Client: The binder covers a strand, its adjoining loops and nearby helices on a bacterial phosphotyrosine protein phosphatase I domain-containing protein. The target sequence is: MSKLLFICSRNKWRSLTAETVLNGVDGHEVRSAGTEPQARVRVTEGHIGWADVIFVMEKKHLRRMQEKFPHALSEKRVICLYIPDEYEYMNADLIQLLQAAVIEYMR

The starting antibody Fv is: VH: QVQLVQSGAEVKKPGASVKVSCKAFGYTGTYSPIHWVRQAPGQGLEWVGWILPIIGKTNYAQKFQGRVTMTRDTSISTAYMELSRLRSDDTAVYYCARERIVYNVIGIWGQGTMVTVSS VL: DIQMTQSPSSVSASVGDRVTIACRASESIYNNLNWYQQRPGKAPQLLIYAANYLESGVPSRFSGSGSGTDFTLTINSLQPEDFATYYCQQNYENPSTFGGGTKLEIK

Predicted complex (target, then binder):
Amino acid sequence: MSKLLFICSRNKWRSLTAETVLNGVDGHEVRSAGTEPQARVRVTEGHIGWADVIFVMEKKHLRRMQEKFPHALSEKRVICLYIPDEYEYMNADLIQLLQAAVIEYMR
Amino acid sequence: QVQLVQSGAEVKKPGASVKVSCKAFGYTGTYSPIHWVRQAPGQGLEWVGWILPIIGKTNYAQKFQGRVTMTRDTSISTAYMELSRLRSDDTAVYYCARERIVYNVIGIWGQGTMVTVSS
Amino acid sequence: DIQMTQSPSSVSASVGDRVTIACRASESIYNNLNWYQQRPGKAPQLLIYAANYLESGVPSRFSGSGSGTDFTLTINSLQPEDFATYYCQQNYENPSTFGGGTKLEIK
């Protein structure tokens, strides 16, 4: 069982899809947030402290996280999935990518 | 164990193109990029770009924009780098390399492919 | 682009010596700094990632330190097999960039 945090820019599509589809699966607790001011849920130090593993969709999300929270991230496992901003919420291909990614990285 | 095996050495004339292959053996997850890095004789390492195999997305160093094309064939676990309009300063060993699953860090390298460009 | 400056470009040392190699980034890269060893005629091999994490199978005489812009690789009790060229590399942003290399020679 792991606490997984998924991050994208606005937390409307990619990271929210991850939360919706993966939360409660295989005993994982899943939350999501965004890096940008307009995000549905903006990432906080509380999210970072809660997470065992943080997944970001793109390198720019990691850079924004490190700029905002350099101390909170210093010992966190952060993984970039390289999932581009080309998927709408609950897109079937996105769901498959996210499910396979968790299986691969959480082995 | 993942192993990357590259195609053999190439000798080309200026103006030609070269296509180097990189075949993955063993566990071959599809979510980490395959990078291409070159090293001219006696010189350091220079990043050329990467391809993300799962979706085919690429990212190239600006120096190579317009001359390099990276592709993959996931059915045979192989990535390719094609460099066109070759010139003598493209002479180098070209490495493919893969990020480790645990971190987004290059941790698995092919053996390198020597490309020699001479008249 | 982020420039990575290594120093020295070469160093001569004896078996048993302690050797340090410096790497400086042109702007903060936080802990996104990796070290590679390249023996003559061979591909580079990962030694250290995220500034100070030792790759599996790498001897404990190797260590990394630093964050932000200033990083060091230390080899305690130099062995004959450590005779190689060492590169730092940032993976904070694209294009990923390498330091110019440090050639370690045995006296």

Consultant: Every structure and binding effect here is inferred by computation, and none is measured. HC and LC mark the binder's heavy and light chains, each numbered sequentially. Each variant is compared with the parent, meaning the best design so far.

Client: HC Ile101, in CDR-H3, rests against target Glu104 and Tyr105. What does Ile101 to Val do?

Consultant: Predicted binding is about the same, so the parent stays. The shorter valine keeps Glu104 but loses Tyr105, apparently at little cost.

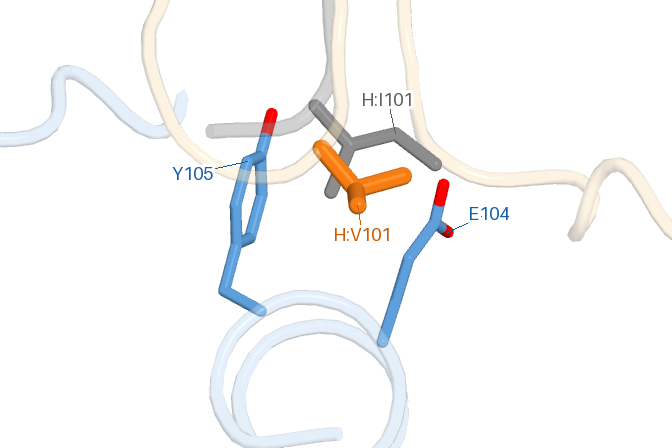
HC Ile101 to Val, with the old side chain gray, the new one orange, and target Glu104 and Tyr105 blue. Throughout, dashed lines are the polar contacts of just the one model drawn; only those that persist from model to model count as bonds in the text.

Client: HC Pro33, in CDR-H1, touches target Tyr82. What about Pro33 to Phe?

Consultant: That variant is a far poorer predicted binder and is dropped. No reliable bound arrangement emerges; perhaps the rigid ring is too large for the space beside Tyr82.

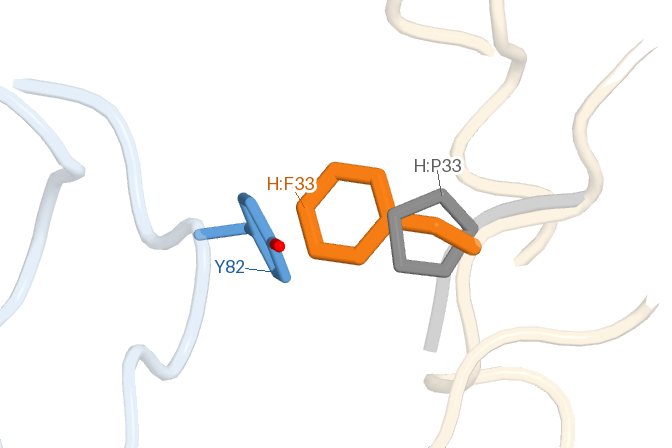
HC Pro33 to Phe, laid onto the parent's pose beside target Tyr82.

Client: And LC Glu93 to Gln, in CDR-L3? The glutamate lies against target Arg63.

Consultant: There is no clear predicted change, and the edit isn't kept. Glutamine only grazes Arg63, which suggests that the acid contributes little here.

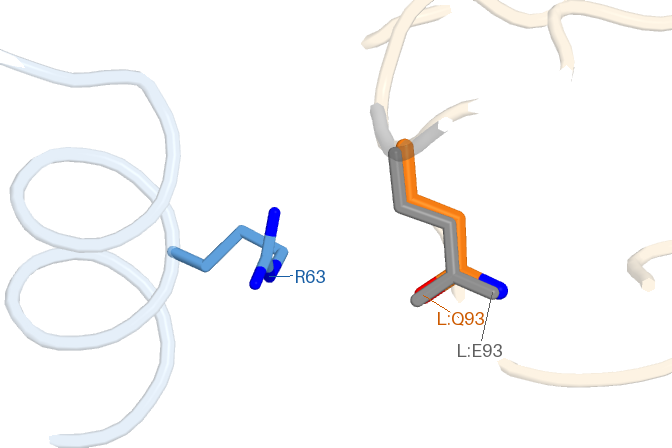
LC Glu93 to Gln near target Arg63.

Client: HC Glu99, in CDR-H3, both touches and hydrogen-bonds to target Tyr82. How does Glu99 to Tyr fare?

Consultant: It brings a large predicted loss, so glutamate stays. The modelled complex is uncertain, but replacing a charged hydrogen-bond acceptor with a bulky ring could both break the bond and crowd Tyr82.

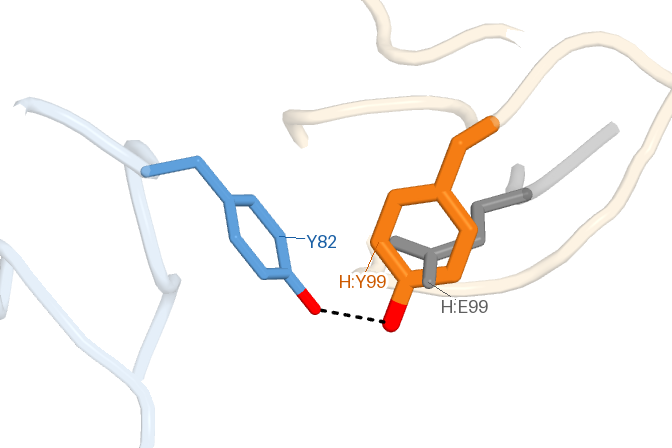
HC Glu99 to Tyr beside target Tyr82.

Client: Take HC Ile101 to Trp, LC Tyr30 to Thr and LC Tyr92 to Trp together. On the target, Ile101 meets Glu104 and Tyr105, Tyr30 covers Gln66, Glu67 and Pro70, and Tyr92 meets Arg63.

Consultant: The variant is predicted to bind much more weakly and is set aside. HC Trp101 touches target Arg77, Ile79 and Tyr105, LC Trp92 touches Arg63 and Glu67, and LC Thr30 only brushes Glu67. LC Asn31 also loses its hydrogen bond to target Gln66. Poorer coverage by CDR-L1 may matter, but no single edit can be blamed.

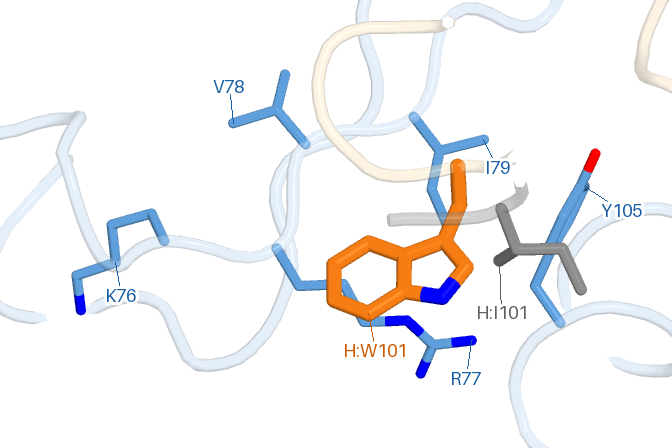
HC Ile101 to Trp near target Arg77, Ile79 and Tyr105, with the parent laid onto the new pose.

Client: What about HC Ile101 to Thr, HC Asn104 to His and LC Asn91 to Ile? Ile101 meets target Glu104 and Tyr105. Asn104 sits against target Cys80 and Tyr82, hydrogen-bonding to the Cys80 backbone, while Asn91's backbone bonds to target Lys59.

Consultant: The predicted loss is large, and the parent stands. Without a trustworthy pose, disruption of the Cys80 bond is only one possible cause.

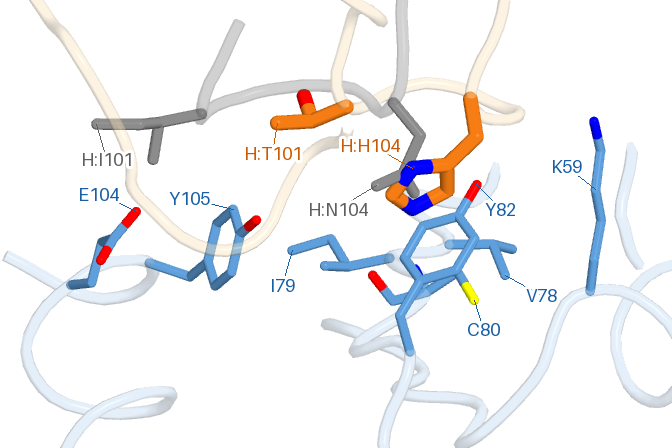
HC Asn104 to His and Ile101 to Thr near target Cys80, Tyr82, Glu104 and Tyr105.

Client: And HC Asn104 to Tyr alone, at that same contact with target Cys80 and Tyr82?

Consultant: It is a much poorer predicted binder, so asparagine stays. The new contacts can't be assigned with confidence. A small amide probably reaches the strand's backbone where a ring cannot fit.

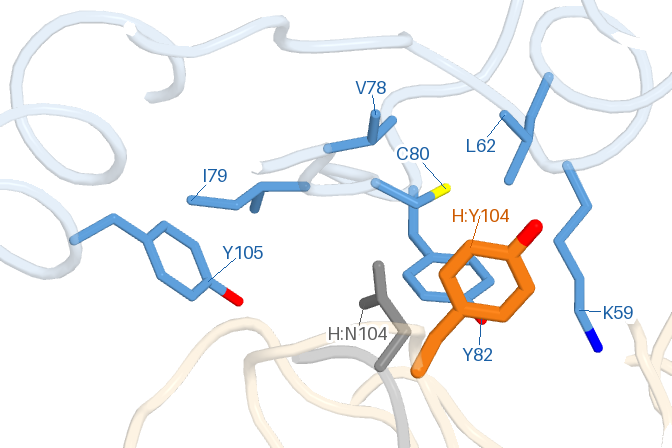
HC Asn104 to Tyr near target Ile79, Cys80 and Tyr82.

Client: What does HC Pro33 to Leu do, where proline touches target Tyr82?

Consultant: It is predicted to bind more tightly and becomes the parent. Leucine still meets Tyr82, plausibly fitting where the larger phenylalanine does not. HC Arg98 gains a salt bridge to target Glu104, HC Tyr31 reaches target Leu81, and HC Ile101 reaches target Ile79. LC Asn31 and Asn32 lose their bonds to target Gln66, so the benefit may come from the whole interface resettling.

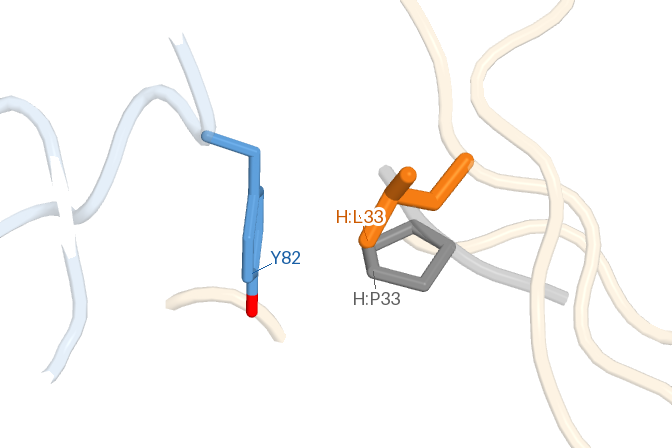
HC Pro33 to Leu beside target Tyr82.

Client: HC Ile101 now touches target Ile79, Ala101, Glu104 and Tyr105. What about Ile101 to Met?

Consultant: That gives a predicted gain and is carried forward. Methionine has the same partners, but HC Val102 now contacts target Arg77 and Ile79, and HC Tyr103 bonds to the backbone of target Lys76. LC Glu93 loses a salt bridge to target Arg63. A flexible, unbranched side chain may let CDR-H3 settle along this partly hydrophobic surface.

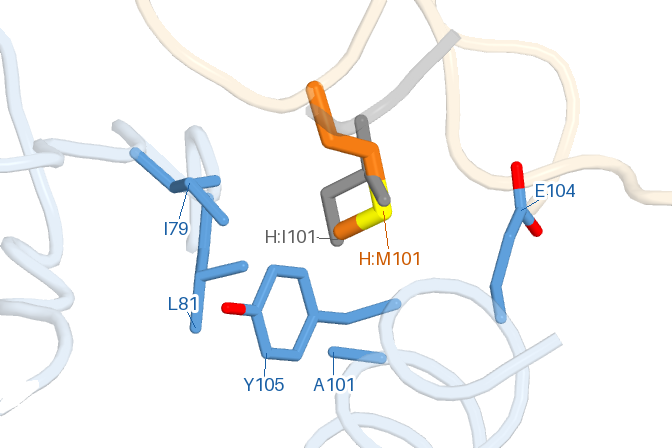
HC Ile101 to Met among target Ile79, Ala101, Glu104 and Tyr105.

Client: LC Tyr53, in CDR-L2, just brushes target Ser74 and Glu75. And Tyr53 to Arg?

Consultant: Predicted binding holds level, so tyrosine stays. Arginine forms a salt bridge with Glu75, but the cost of shedding water may cancel the attraction.

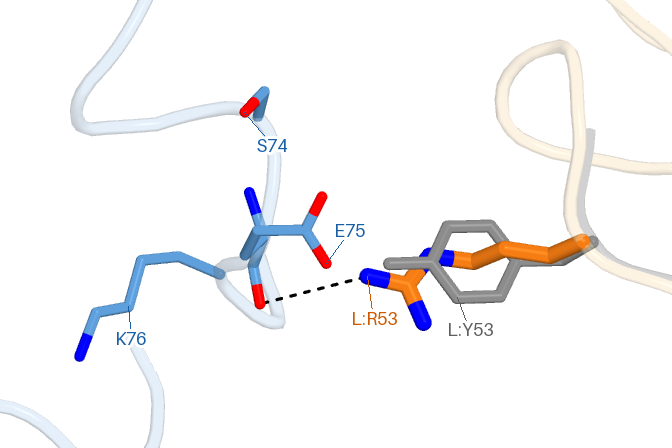
LC Tyr53 to Arg near target Ser74 and Glu75.

Client: Consider HC Tyr31 to Lys, HC Asn104 to Trp and LC Asn91 to Trp. Tyr31 bonds to target Leu81 and Glu104 and touches Leu97 and Ala101. The asparagines bond to target Cys80 and Lys59, respectively.

Consultant: This variant is predicted to bind far more weakly and is discarded. No dependable pose emerges. Bulk at HC 104 is a suspect, given the tyrosine result, but the edits aren't separated.

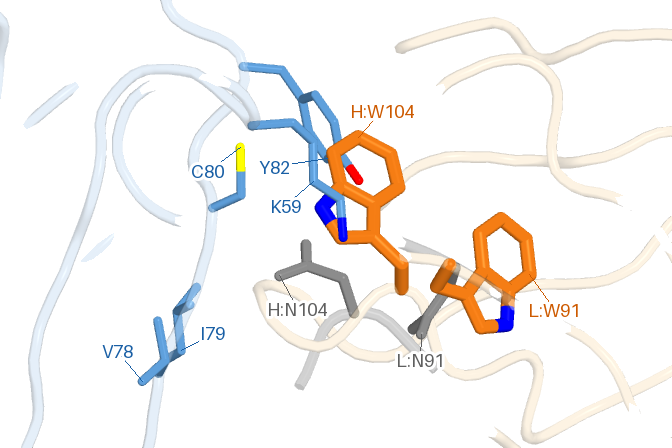
HC Asn104 to Trp and LC Asn91 to Trp, laid onto the parent's pose near target Lys59, Cys80 and Tyr82.

Client: What about LC Tyr92 to Ala, Glu93 to Leu and Pro95 to Asp? The first two lie against target Arg63, while the proline has no lasting contact.

Consultant: Together they make a better predicted binder, the new parent. Ala92 skims target Lys59 and Arg63, Leu93 lies against Arg63, and Asp95 finds no steady partner. Arg63 gains a salt bridge with LC Glu27 and a bond to the LC Ser28 backbone. Removing the ring may let it reach CDR-L1, though the credit belongs to the set.

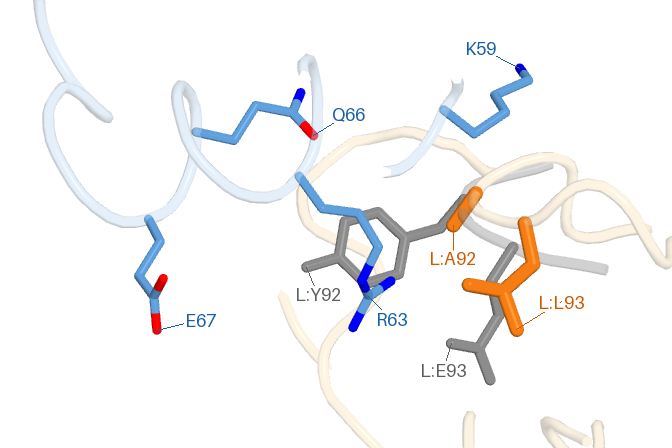
LC Tyr92 to Ala and Glu93 to Leu near target Lys59 and Arg63.

Client: How about HC Tyr31 to Met, HC Ile55 to Trp and LC Ser28 to Gln? Tyr31 holds target Leu81, Leu97, Ala101 and Glu104, Ile55 touches Leu97, and Ser28 bonds to Arg63.

Consultant: Predicted binding hardly moves, and none is kept. Met31 loses the Leu81 bond but touches target Ala100 and Ala101, while Trp55 meets target Pro84. The bonds to Glu104 and Arg63 survive, probably because they use the binder's backbone.

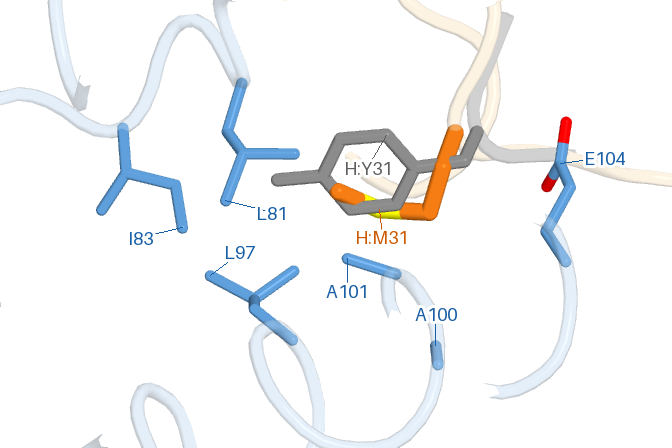
HC Tyr31 to Met near target Leu81, Ala100, Ala101 and Glu104.

Client: And HC Tyr31 to Asn, HC Leu52 to Val and LC Ile29 to Val? Tyr31 has those same partners, Leu52 grazes target Leu81 and Tyr82, and Ile29 grazes Arg63.

Consultant: It is roughly a predicted tie, leaving the parent in place. Asn31 hydrogen-bonds to target Glu104 and the Ala100 backbone, Val52 rests on Tyr82, and Val29 remains marginal. New polar contacts may offset the lost ring.

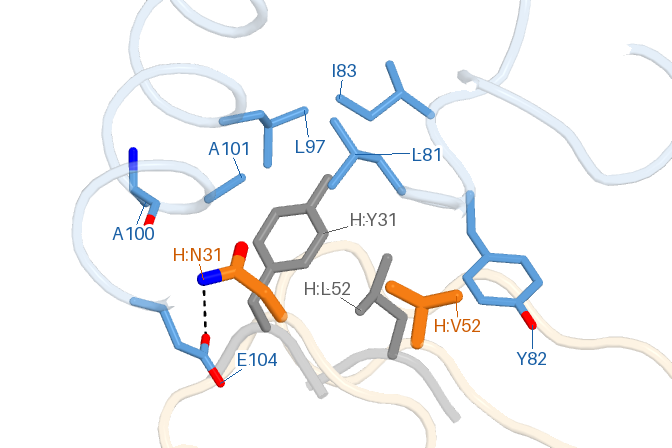
HC Tyr31 to Asn and Leu52 to Val near target Tyr82, Ala100 and Glu104.

Client: What of HC Met101 to Ile, LC Asn52 to Ser and LC Ala92 to Tyr? Met101 touches target Ile79, Ala101, Glu104 and Tyr105, Asn52 has no steady partner, and Ala92 skims Lys59 and Arg63.

Consultant: A predicted loss follows, so the parent stays. Ile101 keeps only Ile79 and Glu104, and Tyr92 lies against Arg63 again. The LC Glu27 salt bridge disappears, as do bonds from HC Tyr31 and Ser32 to target Glu104. Either reversal could contribute.

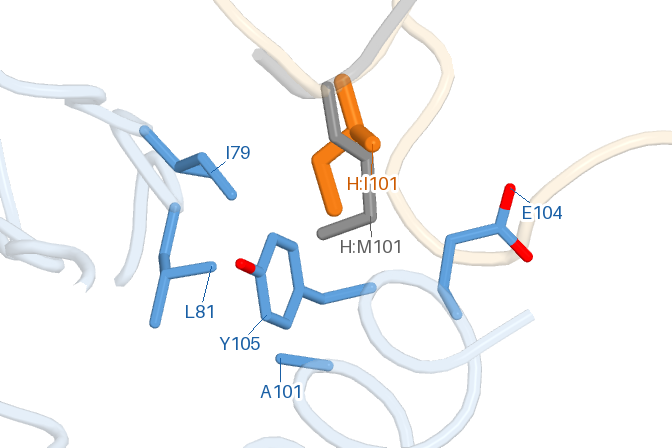
HC Met101 to Ile among target Ile79, Ala101, Glu104 and Tyr105.

Client: HC Tyr103 touches target Lys76 and Arg77, and bonds to the backbones of Lys76 and Val78. What does Tyr103 to Phe do?

Consultant: Predicted binding is essentially unchanged, and tyrosine stays. Phenylalanine loses Lys76 but keeps Arg77 and the backbone pairing with Val78, so the hydroxyl seems dispensable.

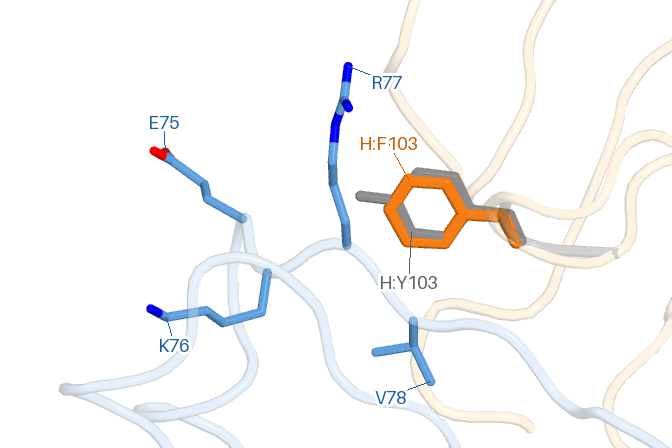
HC Tyr103 to Phe beside target Lys76, Arg77 and Val78.

Client: Which design comes out best overall?

Consultant: The one carrying HC Leu33 and Met101 with LC Ala92, Leu93 and Asp95. It is a far better predicted binder than the start, with a confidently modelled interface. Its sequence is: VH: QVQLVQSGAEVKKPGASVKVSCKAFGYTGTYSLIHWVRQAPGQGLEWVGWILPIIGKTNYAQKFQGRVTMTRDTSISTAYMELSRLRSDDTAVYYCARERMVYNVIGIWGQGTMVTVSS VL: DIQMTQSPSSVSASVGDRVTIACRASESIYNNLNWYQQRPGKAPQLLIYAANYLESGVPSRFSGSGSGTDFTLTINSLQPEDFATYYCQQNALNDSTFGGGTKLEIK

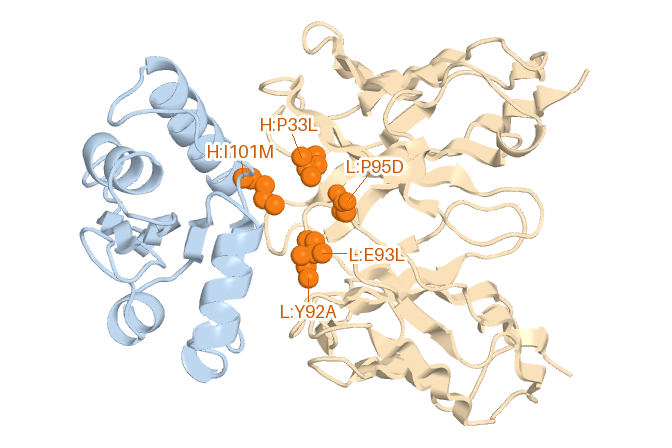
The final complex, with the target pale blue, the binder pale orange and the changed side chains as orange spheres.

Client: So what does this target want from a binder?

Consultant: The predictions favor a CDR-H3 that follows the target's strand, with a small amide at HC 104 bonding to Cys80, the HC 103 backbone pairing with Val78, and flexible, hydrophobic methionine at HC 101. Around target Tyr82, they favor leucine at HC 33 and glutamate at HC 99. Target Glu104 takes polar partners, HC Ser32 and Arg98. Target Arg63 pairs with LC Glu27 when LC Ala92, Leu93 and Asp95 come together.

HC 31 appears more tolerant, and an added salt bridge at LC 53 brings no clear predicted gain. The main thing to avoid is an aromatic ring at HC 33, 99 or 104, where each one tried alone gives a large predicted loss.